Reading the interface of a minibinder against YgiN

A proline in an acidic loop marks the site on our target, the quinol monooxygenase YgiN from Rhodobacterales. Beside the loop lies a helix with exposed alanines, and a 64-residue minibinder reaches both features with its first and second helices.

The target sequence is: MYVVTVVFEPHVGQLEAFLPLMLENARRSLEDEPGCHRFDVCLSADRRSVFLYEIYEDETAFAAHVETAHFKSFDDAIVDLVRQKTVKTYALLEADVRPS

The starting binder is: SEEEEFRRAKQYMKRVIYRRALRFAKENGISTVKGLIIISKIFKAKTKTAKTAKELLGIAEEFA

Predicted structure:
Amino acid sequence: MYVVTVVFEPHVGQLEAFLPLMLENARRSLEDEPGCHRFDVCLSADRRSVFLYEIYEDETAFAAHVETAHFKSFDDAIVDLVRQKTVKTYALLEADVRPS
Amino acid sequence: SEEEEFRRAKQYMKRVIYRRALRFAKENGISTVKGLIIISKIFKAKTKTAKTAKELLGIAEEFA
Repeated sequence: MYVVTVVFEPHVGQLEAFLPLMLENARRSLEDEPGCHRFDVCLSADRRSVFLYEIYEDETAFAAHVETAHFKSFDDAIVDLVRQKTVKTYALLEADVRPS
Repeated sequence: SEEEEFRRAKQYMKRVIYRRALRFAKENGISTVKGLIIISKIFKAKTKTAKTAKELLGIAEEFA
């Protein structure tokens, strides 16, 4: 599986405008995308950053995610609300190896 | 628990539907991304009212 992590840093005073949009995008991703298996939205203790932990079937499933209407609507709506976005991607590793 | 069964059934269903989307894309000569977008719309329509693991497994069977 394919892991995507995102850290958003909203502008001062914009967290409360940002969070509903972020949570709706997370909900739509889980409900509408068969390739999206996990989408956690986490708030830092100081409330200055929002961390996403996302799991997709593979890289193609993530490519499909960024082409969805709900992602595009979210991405457009938050452009003026955040000062920084950092994206990292990983392969999800398993503790055991299954025979092929 | 019923919550765990629902979550496992949903994960299973999504993987079945994902594989169906790959077949759909291949059969229609379109990109996998485009096939996933199309099948995701049908998936959304089928699953919006599903409340139980049994309902989810029934949807998975339709897409198998």

All structures and changes in binding described here come from computation, with no laboratory measurement behind them. Each variant is made from the baseline, the best design so far, and compared with it. Replacements are always in the binder.

Problem. Binder Lys14, on the first helix, hydrogen-bonds to the backbone of target Leu30, Glu33 and Cys36 and rests against the loop's proline, Pro34. What does K14A do?

Solution. The variant is predicted to bind far worse, and it cannot be placed reliably on the target. Alanine has neither lysine's reach nor its ammonium group, so the hold on the backbone is presumably lost.

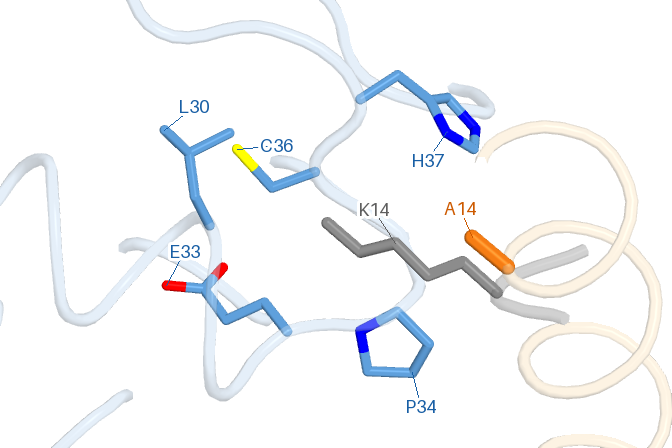
K14A is shown with the old side chain in gray, the new one in orange, and target Leu30, Glu33, Pro34 and Cys36 in blue. In every panel, a dashed line is a polar contact in that particular model; the text follows the consensus of the predictions, so the two can differ.

Problem. Serine can donate a hydrogen bond. How does K14S fare where Lys14 meets the target backbone?

Solution. It too is predicted to bind far worse, with no dependable position. Serine's hydroxyl probably sits too close to its own helix to span the gap.

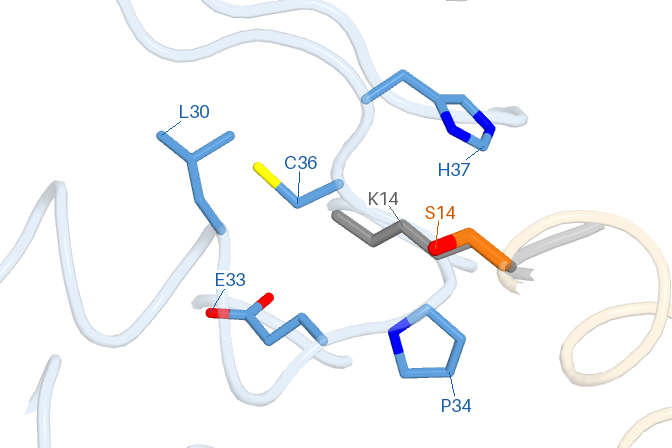
K14S is shown near target Leu30, Glu33, Pro34 and Cys36.

Problem. On the binder's second helix, Phe43 lies against target Asp32 and Pro34. What follows from F43D?

Solution. Predicted binding is worse, and the arrangement of the complex becomes uncertain. Aspartate removes a broad nonpolar face and brings negative charge toward an acidic loop, either of which could hurt.

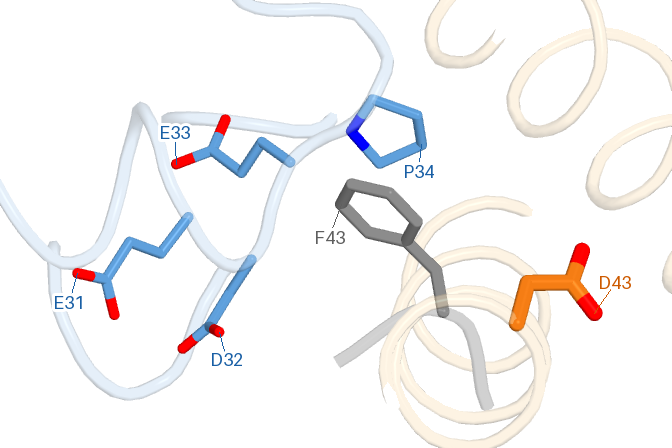
F43D appears beside target Glu31, Asp32, Glu33 and Pro34.

Problem. Binder Tyr18, on the first helix, touches target Pro34, Gly35, Glu57, Asp58 and Ala61, and hydrogen-bonds to Asp58. With those acids nearby, what should we expect of Y18R?

Solution. This variant is predicted to bind far worse. No trustworthy pose emerges, but a flexible, charged chain seems a poor substitute for a flat ring fitted against proline and glycine.

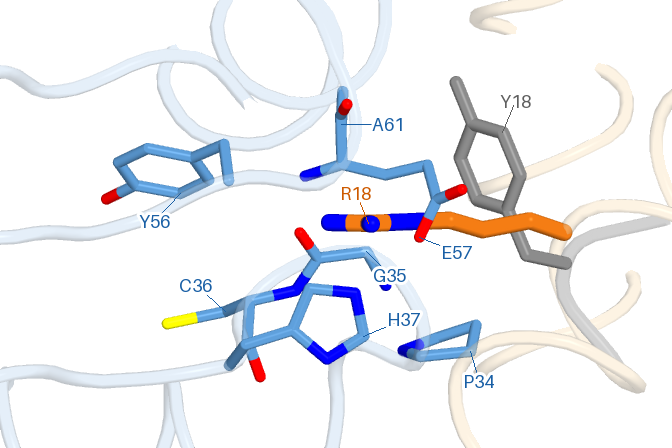
Y18R is laid onto the baseline pose, near target Pro34, Gly35, Glu57 and Ala61.

Problem. Gln11, on the binder's first helix, only grazes target Met1 and His37. Does Q11R change anything?

Solution. It is predicted to bind about as well as the baseline and is not kept. The arginine finds no lasting partner, which suggests a position at the margin of the interface.

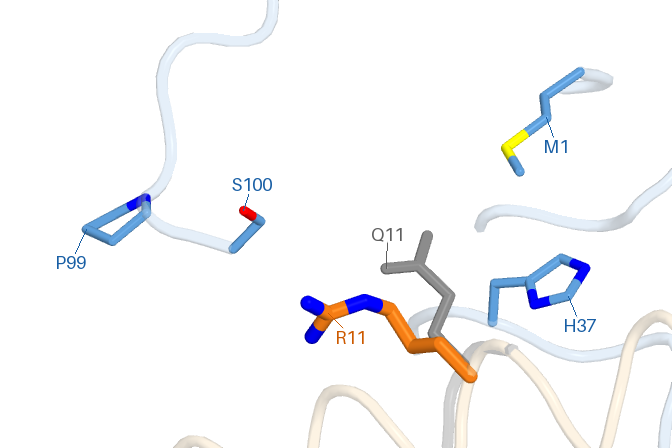
Q11R is shown with target Met1, His37, Pro99 and Ser100.

Problem. Besides its hydrogen bonds, binder Lys14 leans on target Pro34. What happens with a hydrophobic side chain there, in K14I?

Solution. The variant is predicted to bind far worse, and its placement is unresolved. Together with alanine and serine, isoleucine suggests that this position needs both length and a hydrogen-bonding tip.

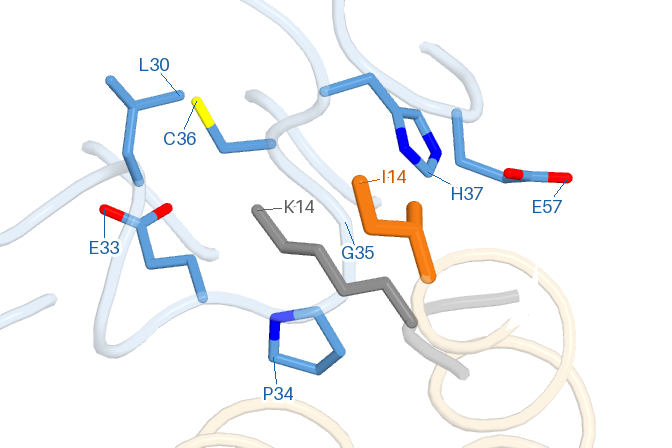
K14I is superimposed on the baseline pose, by target Leu30, Glu33, Pro34 and Cys36.

Problem. Binder Tyr18 spans target Pro34 and Asp58, while Leu36, on the second helix, touches target Ala64. How does Y18D+L36H compare?

Solution. The pair is predicted to bind far worse and yields no reliable complex. Target acids may repel the aspartate, and histidine may suit alanine less than leucine does, but the effects cannot be separated.

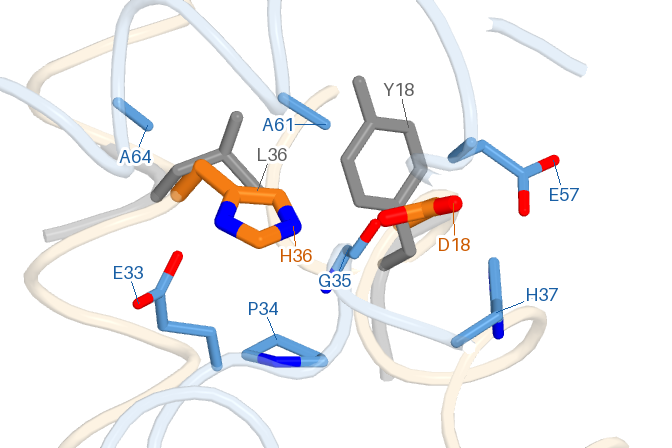
Y18D+L36H is laid onto the baseline pose, near target Pro34, Glu57, Ala61 and Ala64.

Problem. Arg15, on the binder's first helix, forms a salt bridge with target Glu57 and touches target Met1. What comes of R15N?

Solution. With asparagine, the design is predicted to bind worse, and its pose is in doubt. A shorter, neutral side chain cannot keep the salt bridge, which plausibly accounts for the loss.

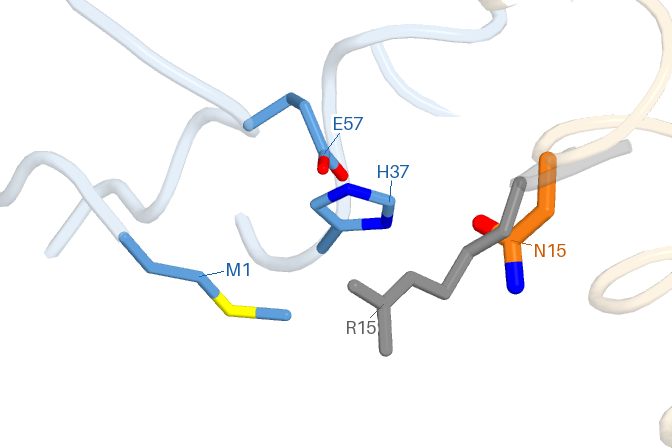
R15N appears with target Met1, His37 and Glu57.

Problem. Binder Val33, on the second helix, sits against Ala63, Ala64 and Glu67 of the target helix. How does V33K suit that surface?

Solution. It is predicted to bind far worse, without a settled position. Lysine could in principle pair with the glutamate, but crowding a long, charged chain against the alanines probably costs more.

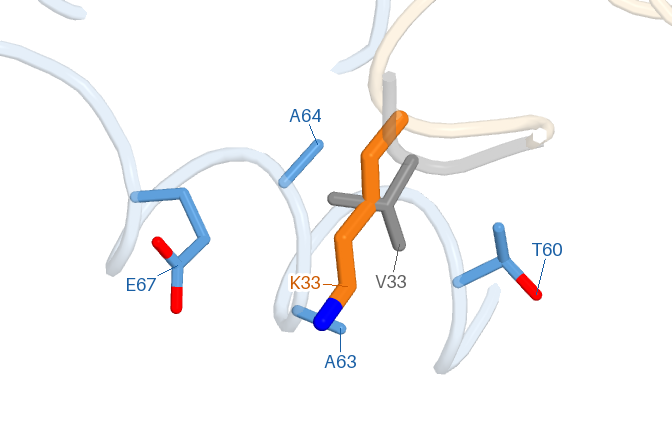
V33K is shown against target Thr60, Ala63, Ala64 and Glu67.

Problem. Binder Lys44, on the second helix, makes a salt bridge with target Asp32 but also lies near the positive charge of target Arg28. What is the net effect of K44Y?

Solution. Predicted binding is about the same, so the baseline stands. Tyrosine still touches target Asp32; elsewhere, binder Leu36 gains contact with target Thr60 and binder Tyr18 stops packing against target Asp58. Losing an attraction and a repulsion together may even out.

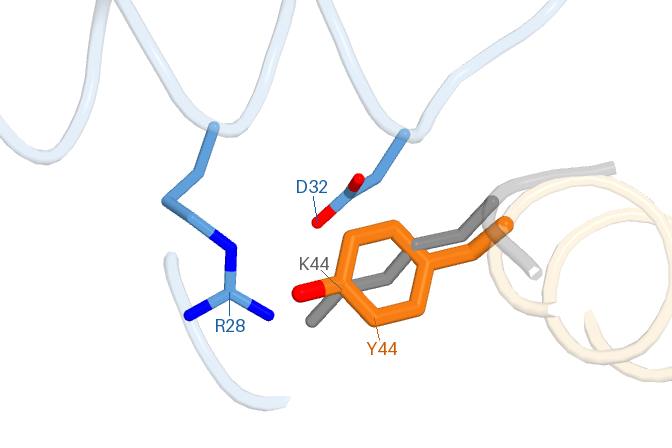
K44Y is shown beside target Arg28 and Asp32.

Problem. Binder Lys10, on the first helix, has no consistent target partner, and Ile37, on the second, just brushes target Glu67. What does K10F+I37L do?

Solution. The variant is predicted to bind better and becomes the baseline. Phe10 lies against target Glu31, and Leu37 meets target Ala64, Glu67 and Thr68. Binder Leu36 picks up target Thr60, while binder Tyr18 and Val33 give up packing against target Asp58 and Glu67, respectively. Both new side chains appear to cover more of the target, though neither can be credited alone.

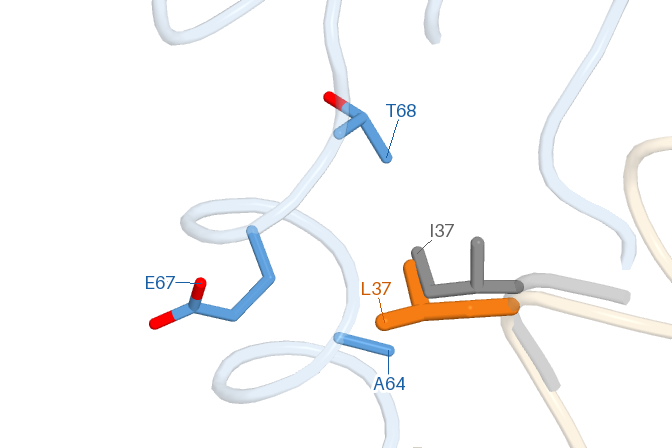
The I37L replacement is shown with target Ala64, Glu67 and Thr68.

Problem. Binder Phe43 covers target Asp32 and Pro34, and its neighbour Lys44 pairs with that same aspartate. Where does F43D+K44L leave us?

Solution. This design is predicted to bind worse. Asp43 makes no stable contact, while Leu44 touches target Asp32 without a salt bridge. Binder Ser40 now meets target Pro34 and binder Lys48 forms a salt bridge with target Asp32, apparently too little to make up for the lost contacts.

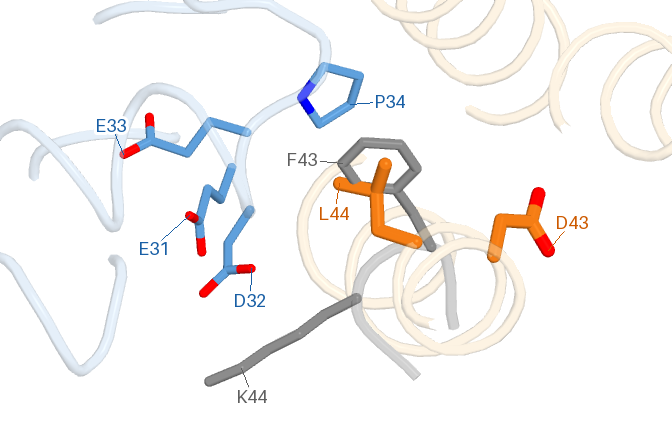
F43D+K44L appears beside target Glu31, Asp32, Glu33 and Pro34.

Problem. Suppose binder Phe43, next to target Asp32 and Pro34, gives way to a positive charge. How does F43K fare?

Solution. It is predicted to bind far worse, leaving the docking uncertain. Since either charge does poorly here, the likely requirement is the ring's nonpolar surface against the proline.

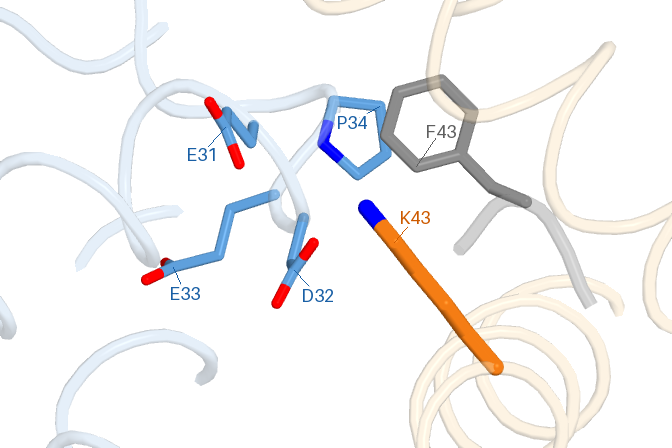
F43K is overlaid on the baseline pose, near target Asp32, Glu33 and Pro34.

Problem. Binder Tyr18 hydrogen-bonds to target Asp58, and binder Leu36 contacts target Thr60 and Ala64. What results from Y18F+L36R?

Solution. The combination is predicted to bind far worse, and no clear pose results. Phenylalanine keeps the ring but lacks the hydroxyl, while arginine brings bulk and charge to a small, largely nonpolar patch. Either or both could be responsible.

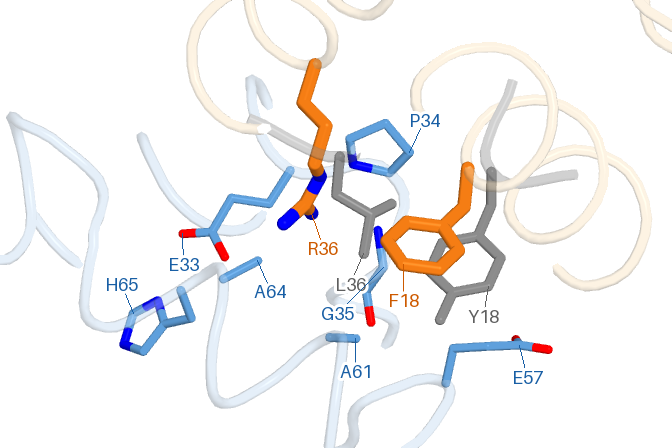
Y18F+L36R is shown with target Pro34, Gly35, Glu57, Ala61 and Ala64.

Problem. Lysine, like tyrosine, can donate a hydrogen bond. What does Y18K do where binder Tyr18 meets target Pro34, Glu57 and Asp58?

Solution. Predicted binding is far worse, with no credible placement. As with arginine, a complementary charge does not seem to replace the ring's fit.

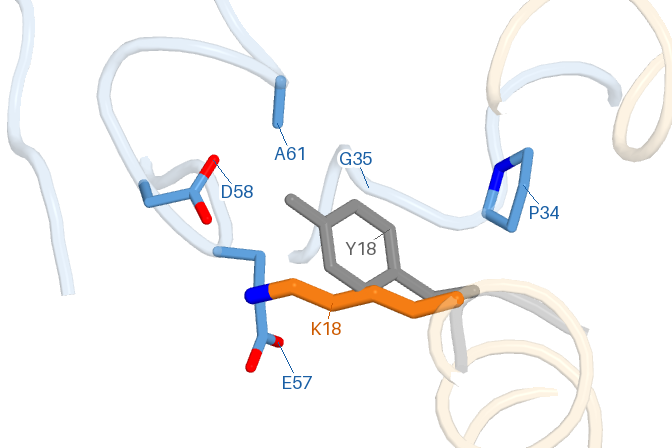
Y18K is laid onto the baseline pose, among target Pro34, Gly35, Glu57, Asp58 and Ala61.

Problem. Thr32, on the binder's second helix, touches target Thr60. What is the effect of T32K?

Solution. The variant is predicted to bind better, and the replacement is carried forward. Lys32 touches the same threonine, so the contacts do not explain the gain. A general attraction to the acidic site is one possibility.

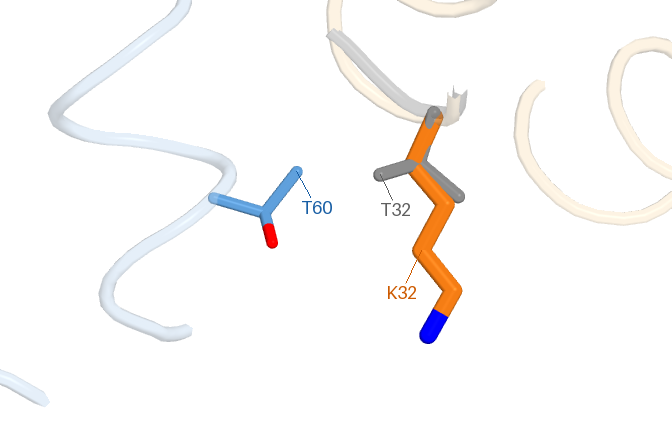
T32K is shown next to target Thr60.

Problem. Binder Leu36 rests on target Thr60 and Ala64. What happens when L36V shortens it?

Solution. With valine, the design is predicted to bind better and becomes the baseline. Val36 keeps the contact with target Ala64, although both it and binder Lys32 let go of target Thr60. Binder Tyr18 gains a hydrogen bond to the backbone of target Ala61, perhaps because the smaller side chain lets it settle closer.

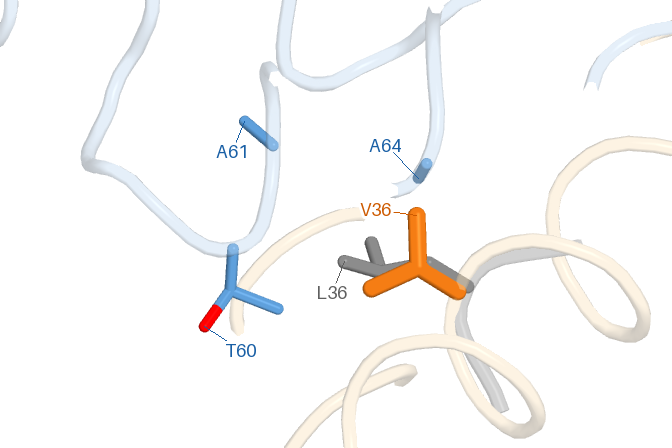
L36V appears against target Thr60, Ala61 and Ala64.

Problem. Binder Tyr18 now hydrogen-bonds to target Asp58 and Ala61, and binder Lys44 pairs with target Asp32 near Arg28. How does Y18P+K44R fare?

Solution. It is predicted to bind far worse and has no well-defined pose. Proline is the likelier cause, since it removes the aromatic ring and tends to disrupt helices while arginine preserves the charge, but neither replacement is tested alone.

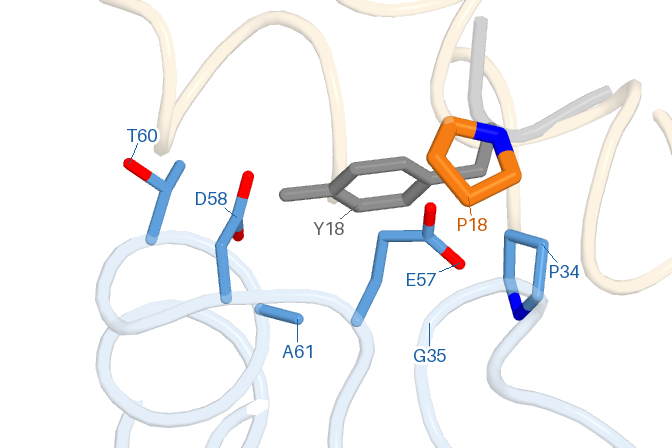
The Y18P replacement is laid onto the baseline pose, near target Pro34, Gly35, Asp58 and Ala61.

The best design overall carries K10F+T32K+L36V+I37L. It is predicted to bind far better than the start, and its interface is modelled with confidence.

Its sequence is: SEEEEFRRAFQYMKRVIYRRALRFAKENGISKVKGVLIISKIFKAKTKTAKTAKELLGIAEEFA

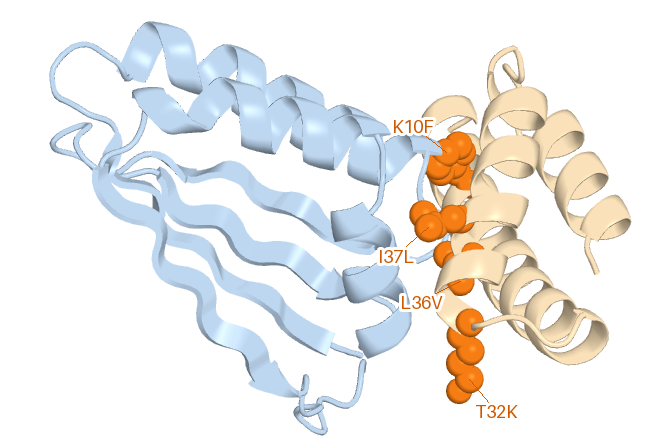
The whole final complex is shown with the target in pale blue, the binder in pale orange, and the side chains that differ from the start as orange spheres.

What, then, does this target want from a binder? The predictions favor surrounding target Pro34 with binder Lys14, Tyr18 and Phe43, alongside Ile17, which is never varied. Position 14 appears to need lysine's long reach to the target backbone. Position 18 favors tyrosine, which offers both a ring and hydrogen bonds, though the hydroxyl's own contribution is not isolated. Position 43 favors a nonpolar ring. Arginine is preferred to asparagine at binder position 15, although in the best design it lies against target His37 and no longer pairs with Glu57.

Against the target helix around Ala64, the predictions favor aliphatic binder side chains of suitable size: valine at 33 and 36, and leucine at 37, whose gain comes jointly with phenylalanine at 10. Lysine is favored at binder position 32, while 11 and 44 each tolerate a replacement. The changes to avoid are shortening Lys14 and putting charge at binder positions 18, 33 or 43. Acidic as the site is, modelled binding suffers when a positive charge displaces a ring from the target's proline or a valine from its alanines.